The target is a MoaD/ThiS family protein from Chloroflexota: MSATIRPFGMLREYLRGEKEARVEGGQTVRQALASLGIPPEVVALVLVNDQPQEKDYVLQEGDVVKILAVIGGG

The starting binder is an antibody Fv, numbered sequentially along each chain: VH: QVQLVQSGAEVKKPGASVKVSCKGSGYTSTLYYIHWVRQAPGQRLEWIGEIFVALLYPKYNQKFKGRVTLTVDISASTAYMELSSLRSEDTAVYYCARQDITTSIDIWGQGTLVTVSS VL: DVVMTQSPLSLPVTPGEPASISCRSSQSRPYSDGKYGLNWYLQKPGQSPQLLIYGASNRASGVPDRFSGSGSGTDFTLKISRVEAEDVGVYYCMQGIKDTYTFGQGTKVEIK

Structure prediction before any mutation:
């Protein structure tokens, strides 16, 4: 079971130039971020399949998770 | 709909600098990249760099690092690419292109011809 | 550095014929299938590039279904099931790897 983490902006630095990384499904977004060395506290917005989700969301097979450190104004 | 309109053609001498503008319309947020790509006559497309507008955070193709600067005036919805120390091989059409965080690089400006001649 | 290699570089076709263009990346990606950021563009004569395919196989909005993309890893293919006169131009693959985006050399499609 696998899902994909796709960081944007400065969060891309955590992947050392890669634009996405595969992670194991069945874990939370928070756990997946930690496994990649991305501190969950620097992530301000999580989109799973383009829908907002909390970091305790449990990843499903084929999920694409977009992460950002900054939410645009509002 | 989003549109990108670039500044007009430029003729420059070697050693000069050029600054190309890319004005956008139809934006609803700052969660997007502006990419810059060039095409010398008869040559392939070549990626110059990108800037993430929400953070004003640029990344550059290492080939151009040190000669290129990408900026954005958010209030004017205008991105800029400045290329310094121009050489004849910099003669090309320069494009800006937009990537929303939910899309791919899919909206392109009309291109700006920059001619560098002695 | 990543090199994207297209084949063929020139592709003359008769209207109604199929066309196939390959794109190969010089680098594999150990934690990705290579599809994300793998795009195909058409640059018609005198025009800006236009997106045809993104993520290796997804047609962009308004792109006819005669265009299809496939592949993963380092090998990708664009197919046109029946080439039409409006399809002339230069086709480019592009992939984002290692903080950069790299285009292939282009494949010039011409109608005889």
């Amino acid at each position: 079971m696998s899902a994909t983490i796709r960081p944007f902006g400065m969060l891309r630095e955590y992947l050392r130039g890669e634009k996405e990384a595969r992670v194991e499904g069945g874990q939370t977004v928070r756990q997946a971020l930690a496994s990649l060395g991305i501190p969950p506290e620097v992530v301000a917005l999580v989109l799973v399949n383009d829908q907002p989700q909390e970091k305790d969301y449990v990843l499903q097979e084929g999920d694409v998770v977009k992460i950002l450190a900054v939410i645009g104004g509002g | 709909q989003v549109q990108l309109v670039q500044s007009g053609a430029e003729v420059k001498k070697p050693g000069a600098s050029v600054k190309v503008s890319c004005k956008g319309s139809g934006y609803t947020s700052t969660l997007y990249y502006i990419h810059w790509v060039r095409q010398a006559p008869g040559q392939r497309l070549e990626w110059i760099g990108e800037i993430f507008v929400a953070l004003l955070y640029p990344k550059y193709n290492q080939k151009f690092k040190g000669r290129v600067t990408l900026t954005v005036d958010i209030s004017a919805s205008t991105a800029y690419m400045e290329l310094s120390s121009l050489r004849s091989e910099d003669t090309a059409v320069y494009y800006c292109a937009r990537q929303d965080i939910t899309t791919s690089i899919d909206i392109w400006g009309q291109g700006t011809l920059v001619t560098v001649s002695s | 550095d990543v090199v994207m290699t297209q084949s063929p570089l020139s592709l003359p076709v008769t209207p109604g014929e199929p066309a196939s263009i390959s794109c190969r990346s010089s680098q594999s990606r150990p934690y990705s299938d290579g599809k994300y950021g793998l795009n195909w563009y058409l640059q018609k004569p005198g025009q800006s590039p236009q997106l045809l395919i993104y993520g290796a196989s997804n047609r962009a909005s308004g792109v006819p279904d005669r265009f299809s993309g496939s592949g993963s890893g380092t090998d990708f293919t664009l197919k046109i099931s029946r080439v039409e006169a409006e399809d002339v131009g230069v086709y480019y693959c592009m992939q984002g790897i290692k903080d950069t985006y790299t285009f292939g050399q282009g494949t010039k499609v011409e109608i005889k």

The site combines a nonpolar patch (target Phe8, Gly9, Met10, Leu68 and Val70) with charged neighbours (target Arg6, Arg12, Glu13, Glu18, Lys19 and Glu20). All structures and binding outcomes here are computed predictions, not measurements. Each variant is compared with the working design, the best so far, and its substitutions are kept only where stated.

## Variant 1

Q: Heavy-chain Tyr33 contacts target Phe8 and hydrogen-bonds to Gly9's backbone; light-chain Arg29 salt-bridges target Glu18. Which way does predicted affinity move with heavy-chain Tyr33→Phe/light-chain Arg29→His?

A: Downward. No reliable pose emerges, but losing the hydroxyl and the firm positive charge probably costs both polar links.

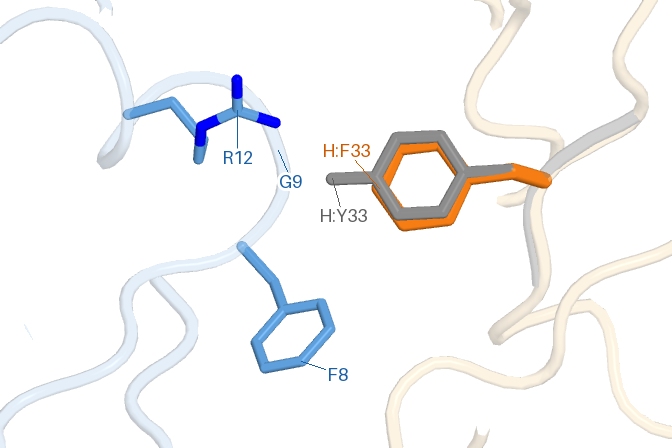
Heavy-chain Tyr33→Phe is overlaid on the earlier pose, old side chain gray and new orange, with target Phe8, Gly9 and Arg12 blue. Only one of the repeated predictions is pictured each time, with dashes for its possible hydrogen bonds; a bond that most other predictions lack is treated as absent in the text.

## Variant 2

Q: Heavy-chain Tyr33 holds target Phe8 and Gly9; light-chain Tyr36 lies against target Arg6, Lys19 and Glu20. Is heavy-chain Tyr33→Ile/light-chain Tyr36→Ser expected to enhance or reduce affinity?

A: It is expected to reduce it sharply. The geometry is uncertain, though removing two rings plausibly strips away packing surface.

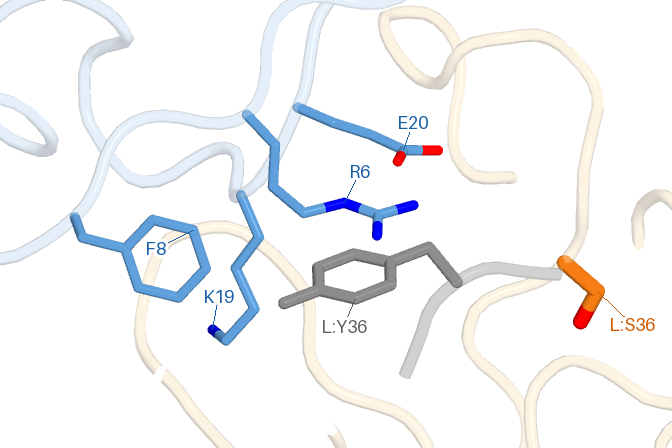
Light-chain Tyr36→Ser is overlaid beside target Arg6, Lys19 and Glu20.

## Variant 3

Q: Heavy-chain Tyr57 covers target Gly9 and Met10 and hydrogen-bonds to Glu13; light-chain Tyr36 meets the charged region. Is heavy-chain Tyr57→Trp/light-chain Tyr36→Gln predicted to bind less well?

A: Yes, less well, with no dependable pose. Tryptophan may miss the hydroxyl's bond, and glutamine offers no aromatic face.

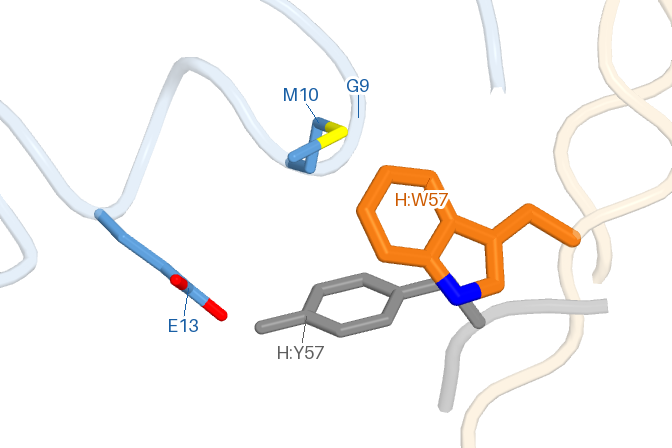
Heavy-chain Tyr57→Trp appears with target Gly9, Met10 and Glu13.

## Variant 4

Q: Heavy-chain Leu55 touches target Val70; light-chain Tyr36 touches target Arg6, Lys19 and Glu20. Is modelled binding tighter or looser with heavy-chain Leu55→Trp/light-chain Tyr36→His?

A: Looser. New contacts are unclear; tryptophan may be too bulky, or histidine too small.

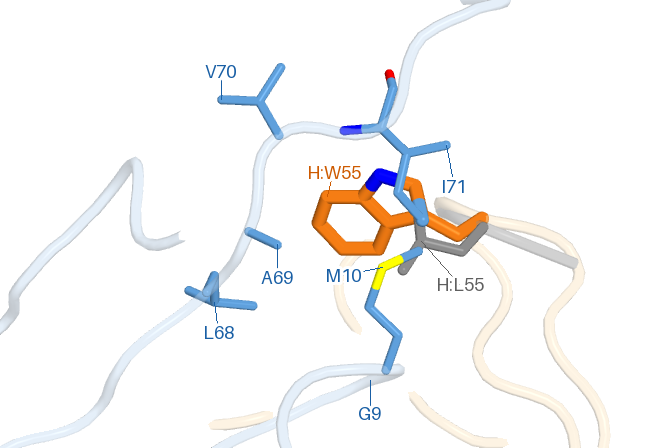
Heavy-chain Leu55→Trp appears with target Met10 and Val70.

## Variant 5

Q: Heavy-chain Ile101 rests on target Phe8 and Leu68, its backbone bonding to Lys66; light-chain Tyr36 faces the charged region. Does heavy-chain Ile101→Val/light-chain Tyr36→Phe improve predicted binding?

A: No, it declines, and the pose is unsettled. Only a methyl group and a hydroxyl disappear, suggesting that at least one matters.

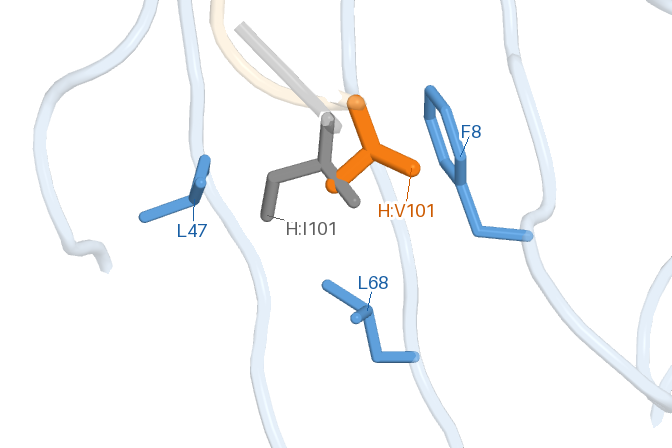
Heavy-chain Ile101→Val is overlaid beside target Phe8, Leu47 and Leu68.

## Variant 6

Q: Heavy-chain Phe52 contacts target Gly9 and Leu68; heavy-chain Ile101 also reaches Leu68. Where does predicted affinity go with heavy-chain Phe52→Met/Ile101→Arg?

A: Downward. No trustworthy structure results, but a flexible chain and a charge may suit this nonpolar patch poorly.

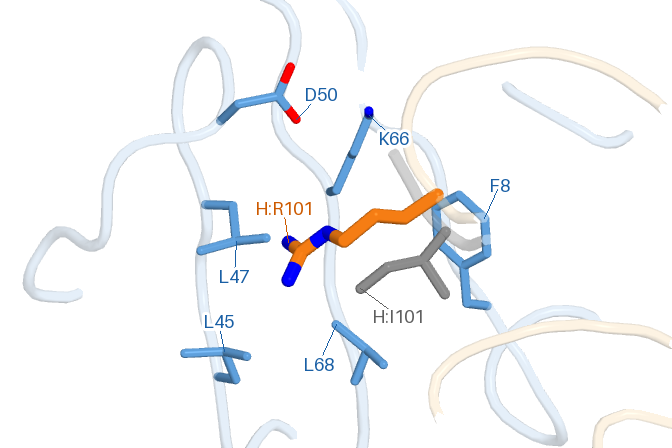
Heavy-chain Ile101→Arg is overlaid beside target Phe8, Lys66 and Leu68.

## Variant 7

Q: Heavy-chain Phe52 covers target Gly9 and Leu68; light-chain Asp33 sits near the like-charged target Glu20. Is heavy-chain Phe52→Arg/light-chain Asp33→Asn expected to be affinity-enhancing or affinity-reducing?

A: Strongly reducing, by prediction. Placement is uncertain, but putting arginine against nonpolar surface probably outweighs any relief from repulsion.

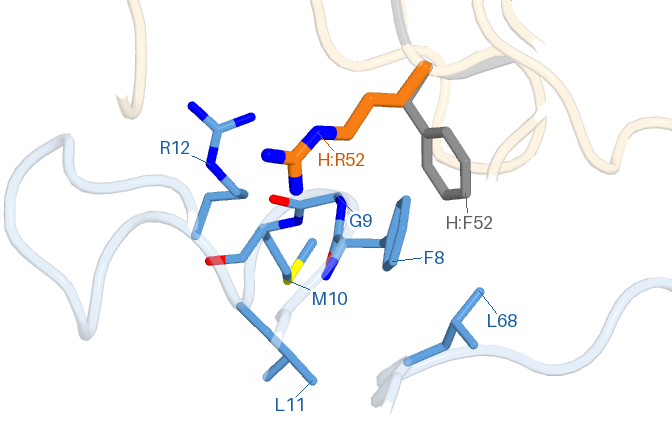
Heavy-chain Phe52→Arg is overlaid beside target Phe8, Gly9 and Leu68.

## Variant 8

Q: Light-chain Ser32 grazes target Glu20 and Arg22; light-chain Thr100's backbone hydrogen-bonds to target Lys19. Does light-chain Ser32→Ile/Thr100→His bind less well in the model?

A: Yes, less well. Larger side chains may disturb these loops, though no firm pose supports this.

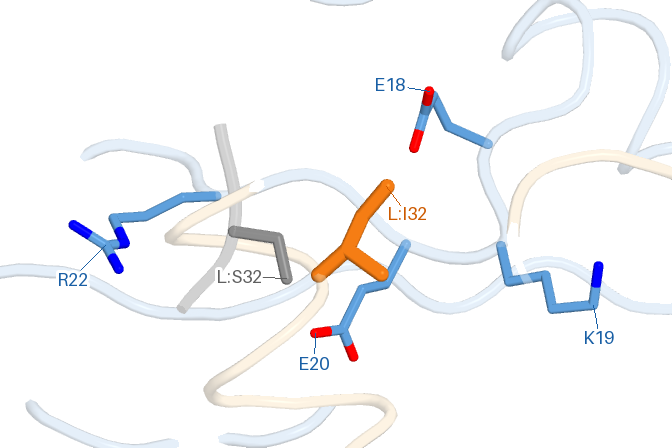
Light-chain Ser32→Ile is overlaid beside target Glu20 and Arg22.

## Variant 9

Q: Light-chain Ser32 skims target Glu20 and Arg22; light-chain Asp99 bonds backbone to backbone with target Gly17. Is light-chain Ser32→Tyr/Asp99→Arg predicted to bind more tightly or more loosely?

A: Much more loosely, with contacts unresolved. Added bulk or the charge reversal may disrupt the fit to the charged region.

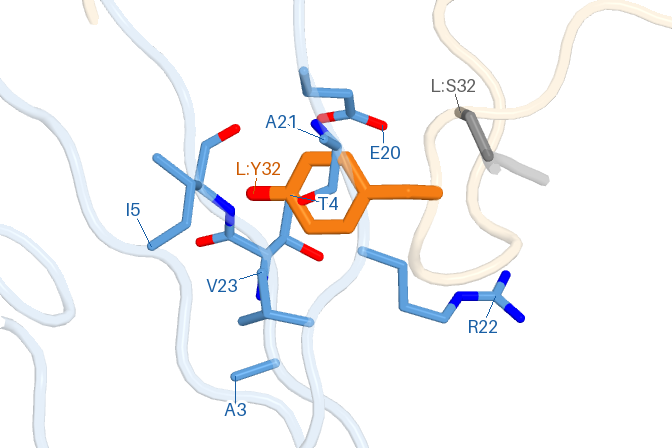
Light-chain Ser32→Tyr is overlaid beside target Glu20, Ala21 and Arg22.

## Variant 10

Q: Heavy-chain Thr30 and Gln99 make no lasting target contact. Does heavy-chain Thr30→Ile/Gln99→Glu improve predicted binding?

A: Yes, it improves, and both substitutions enter the working design. Neither new residue steadily touches the target. Elsewhere, heavy-chain Tyr33 gains a hydrogen bond to target Arg12, light-chain Tyr31 and Lys35 settle against target Glu20 and Arg6 respectively, and light-chain Thr100 loses its backbone bond. The effect seems indirect, perhaps through loop positioning, and cannot be assigned to either substitution.

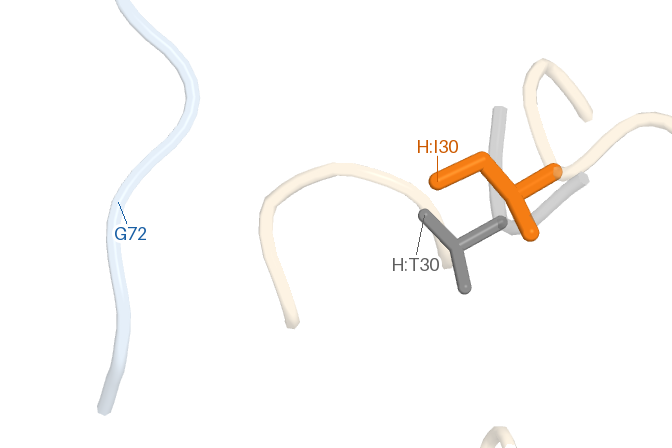
Heavy-chain Thr30→Ile appears with target Gly72.

## Variant 11

Q: Heavy-chain Leu55 now contacts target Val70 and Ile71; light-chain Thr100 only brushes target Lys19. Which way does predicted affinity move with heavy-chain Leu55→Phe/light-chain Thr100→Ile?

A: Steeply downward. The arrangement is uncertain, but an aromatic ring may again fit heavy-chain position 55 poorly.

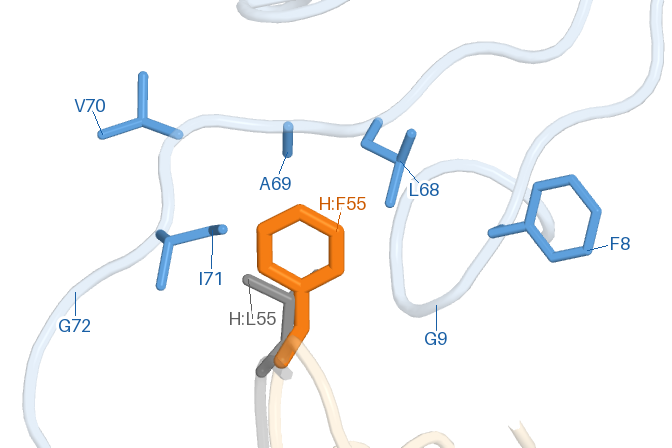
Heavy-chain Leu55→Phe is overlaid beside target Val70 and Ile71.

## Variant 12

Q: Light-chain Lys98 and Asp99 both touch target Gly17. The lysine's backbone bonds to target Lys19, and the aspartate salt-bridges target Arg12 near Glu13. Is light-chain Lys98→Glu/Asp99→Ile expected to enhance or reduce affinity?

A: A large reduction is expected, without a credible pose. Isoleucine cannot keep the salt bridge, and glutamate may repel target Glu18.

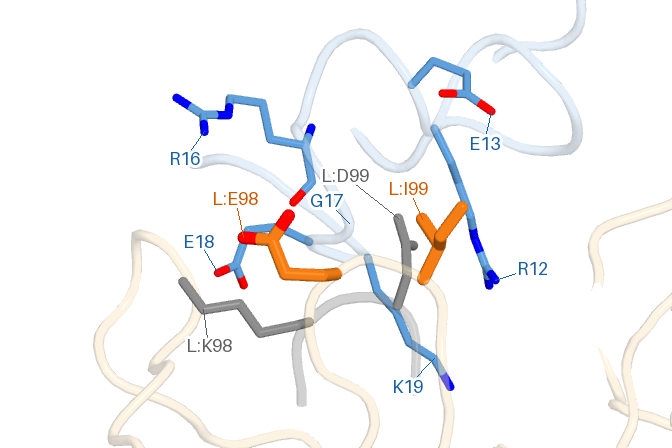
Light-chain Lys98→Glu/Asp99→Ile appears with target Arg12, Gly17, Glu18 and Lys19.

## Variant 13

Q: Heavy-chain Tyr33 engages target Phe8, Gly9 and Arg12; light-chain Tyr101 leans on target Lys19. Is heavy-chain Tyr33→Leu/light-chain Tyr101→Gln predicted to bind less well?

A: Yes, far less well, and no pose is convincing. Every replacement of heavy-chain Tyr33 removes its hydroxyl, a plausible shared cost, though none is tested alone.

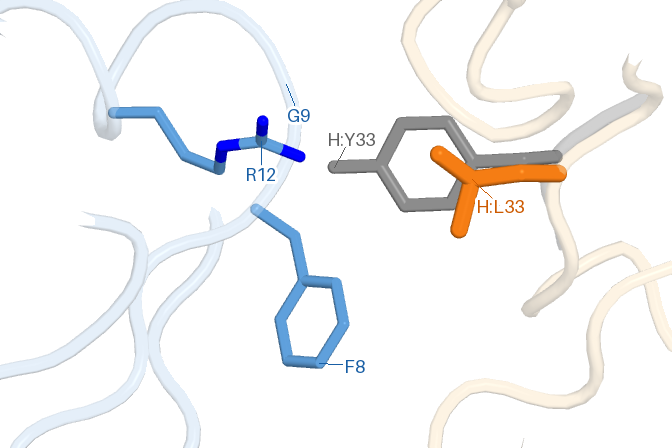
Heavy-chain Tyr33→Leu is overlaid beside target Phe8, Gly9 and Arg12.

## Variant 14

Q: Light-chain Tyr31 contacts target Glu20 and Arg22; light-chain Tyr36 contacts target Arg6 and Lys19. Is modelled binding tighter or looser with light-chain Tyr31→Trp/Tyr36→Trp?

A: Far looser. Two larger rings may crowd this loop, although their placement is unknown.

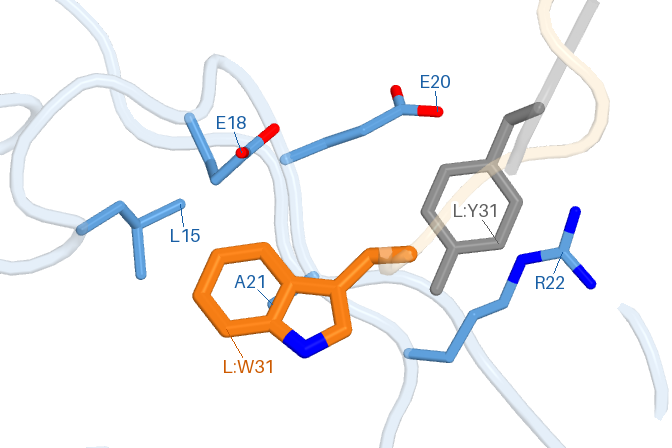
Light-chain Tyr31→Trp is overlaid beside target Glu20 and Arg22.

## Variant 15

Q: Heavy-chain Leu55 meets target Val70 and Ile71; light-chain Tyr31 meets target Glu20 and Arg22. Does heavy-chain Leu55→Asp/light-chain Tyr31→Asn improve predicted binding?

A: Yes, greatly, and both substitutions join the working design. The aspartate nestles against target Gly9, Met10 and Val70 and hydrogen-bonds to Met10's backbone, while the asparagine retains contact with target Glu20. Heavy-chain Tyr33 loses its bond to target Arg12, and light-chain Asp99 no longer sits close to target Glu13. A short carboxylate suits an exposed backbone amide, which may explain the gain, but either substitution could contribute.

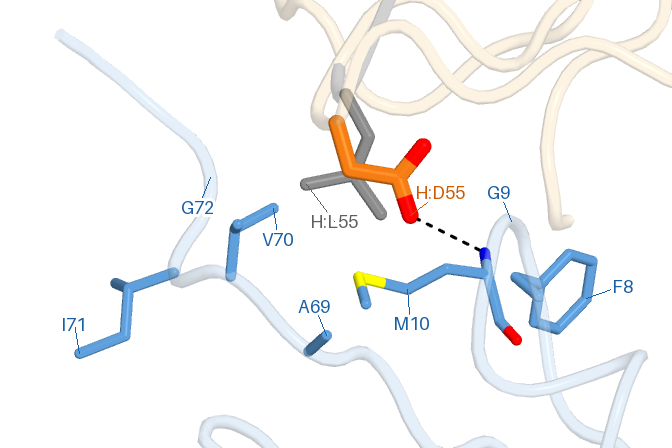
Heavy-chain Leu55→Asp appears with target Gly9, Met10 and Val70.

## Variant 16

Q: Heavy-chain Asp55 bonds to target Met10's backbone; light-chain Pro30 has no persistent target contact. Where does predicted affinity go with heavy-chain Asp55→Trp/light-chain Pro30→His?

A: Sharply downward. Tryptophan touches target Met10, Leu68, Ala69 and Ile71 but lacks the hydrogen bond; histidine just reaches target Arg22. Nonpolar packing apparently cannot replace that bond, and losing proline may also loosen the light-chain loop.

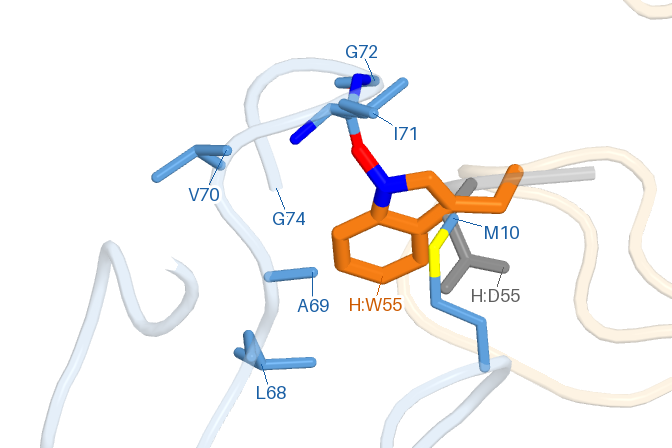
Heavy-chain Asp55→Trp appears with target Met10, Leu68 and Ile71.

## What the target wants

The best design is variant 15, carrying heavy-chain Thr30→Ile/Leu55→Asp/Gln99→Glu and light-chain Tyr31→Asn, and predicted to bind far better than the start: VH: QVQLVQSGAEVKKPGASVKVSCKGSGYTSILYYIHWVRQAPGQRLEWIGEIFVADLYPKYNQKFKGRVTLTVDISASTAYMELSSLRSEDTAVYYCAREDITTSIDIWGQGTLVTVSS VL: DVVMTQSPLSLPVTPGEPASISCRSSQSRPNSDGKYGLNWYLQKPGQSPQLLIYGASNRASGVPDRFSGSGSGTDFTLKISRVEAEDVGVYYCMQGIKDTYTFGQGTKVEIK

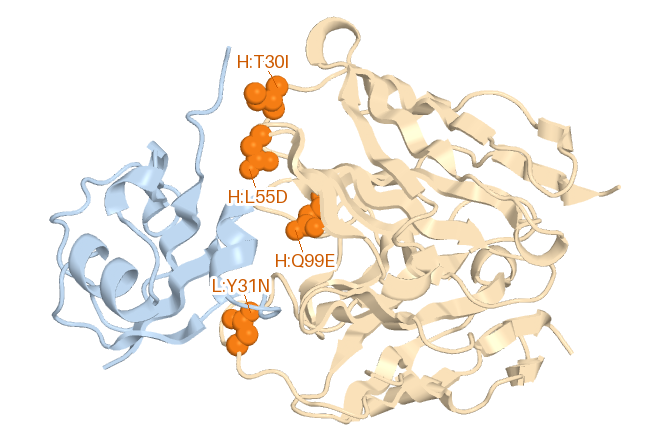
The final complex shows the target pale blue and the binder pale orange, with substituted side chains as orange spheres.

Because substitutions come in pairs, preferences at single positions are inferences. On the heavy chain, the predictions favor nonpolar Phe52 and Ile101 against target Phe8, hydrogen-bonding tyrosines at 33 and 57, and a short acceptor, Asp55, at target Met10's backbone.

They also favor matched charges: heavy-chain Glu50 and light-chain Asp99 with target Arg12, heavy-chain Lys59 with target Glu13, and light-chain Asp33 and Lys98 with target Arg6 and Glu18 respectively. Light-chain Tyr36 and Tyr101 supply rings against target Lys19, while a small polar residue suffices at light-chain 31.

The predictions argue against arginine on the nonpolar patch, aromatics at heavy-chain 55, replacing heavy-chain Tyr33 or light-chain Tyr36, and reversing the charges at light-chain 98 and 99.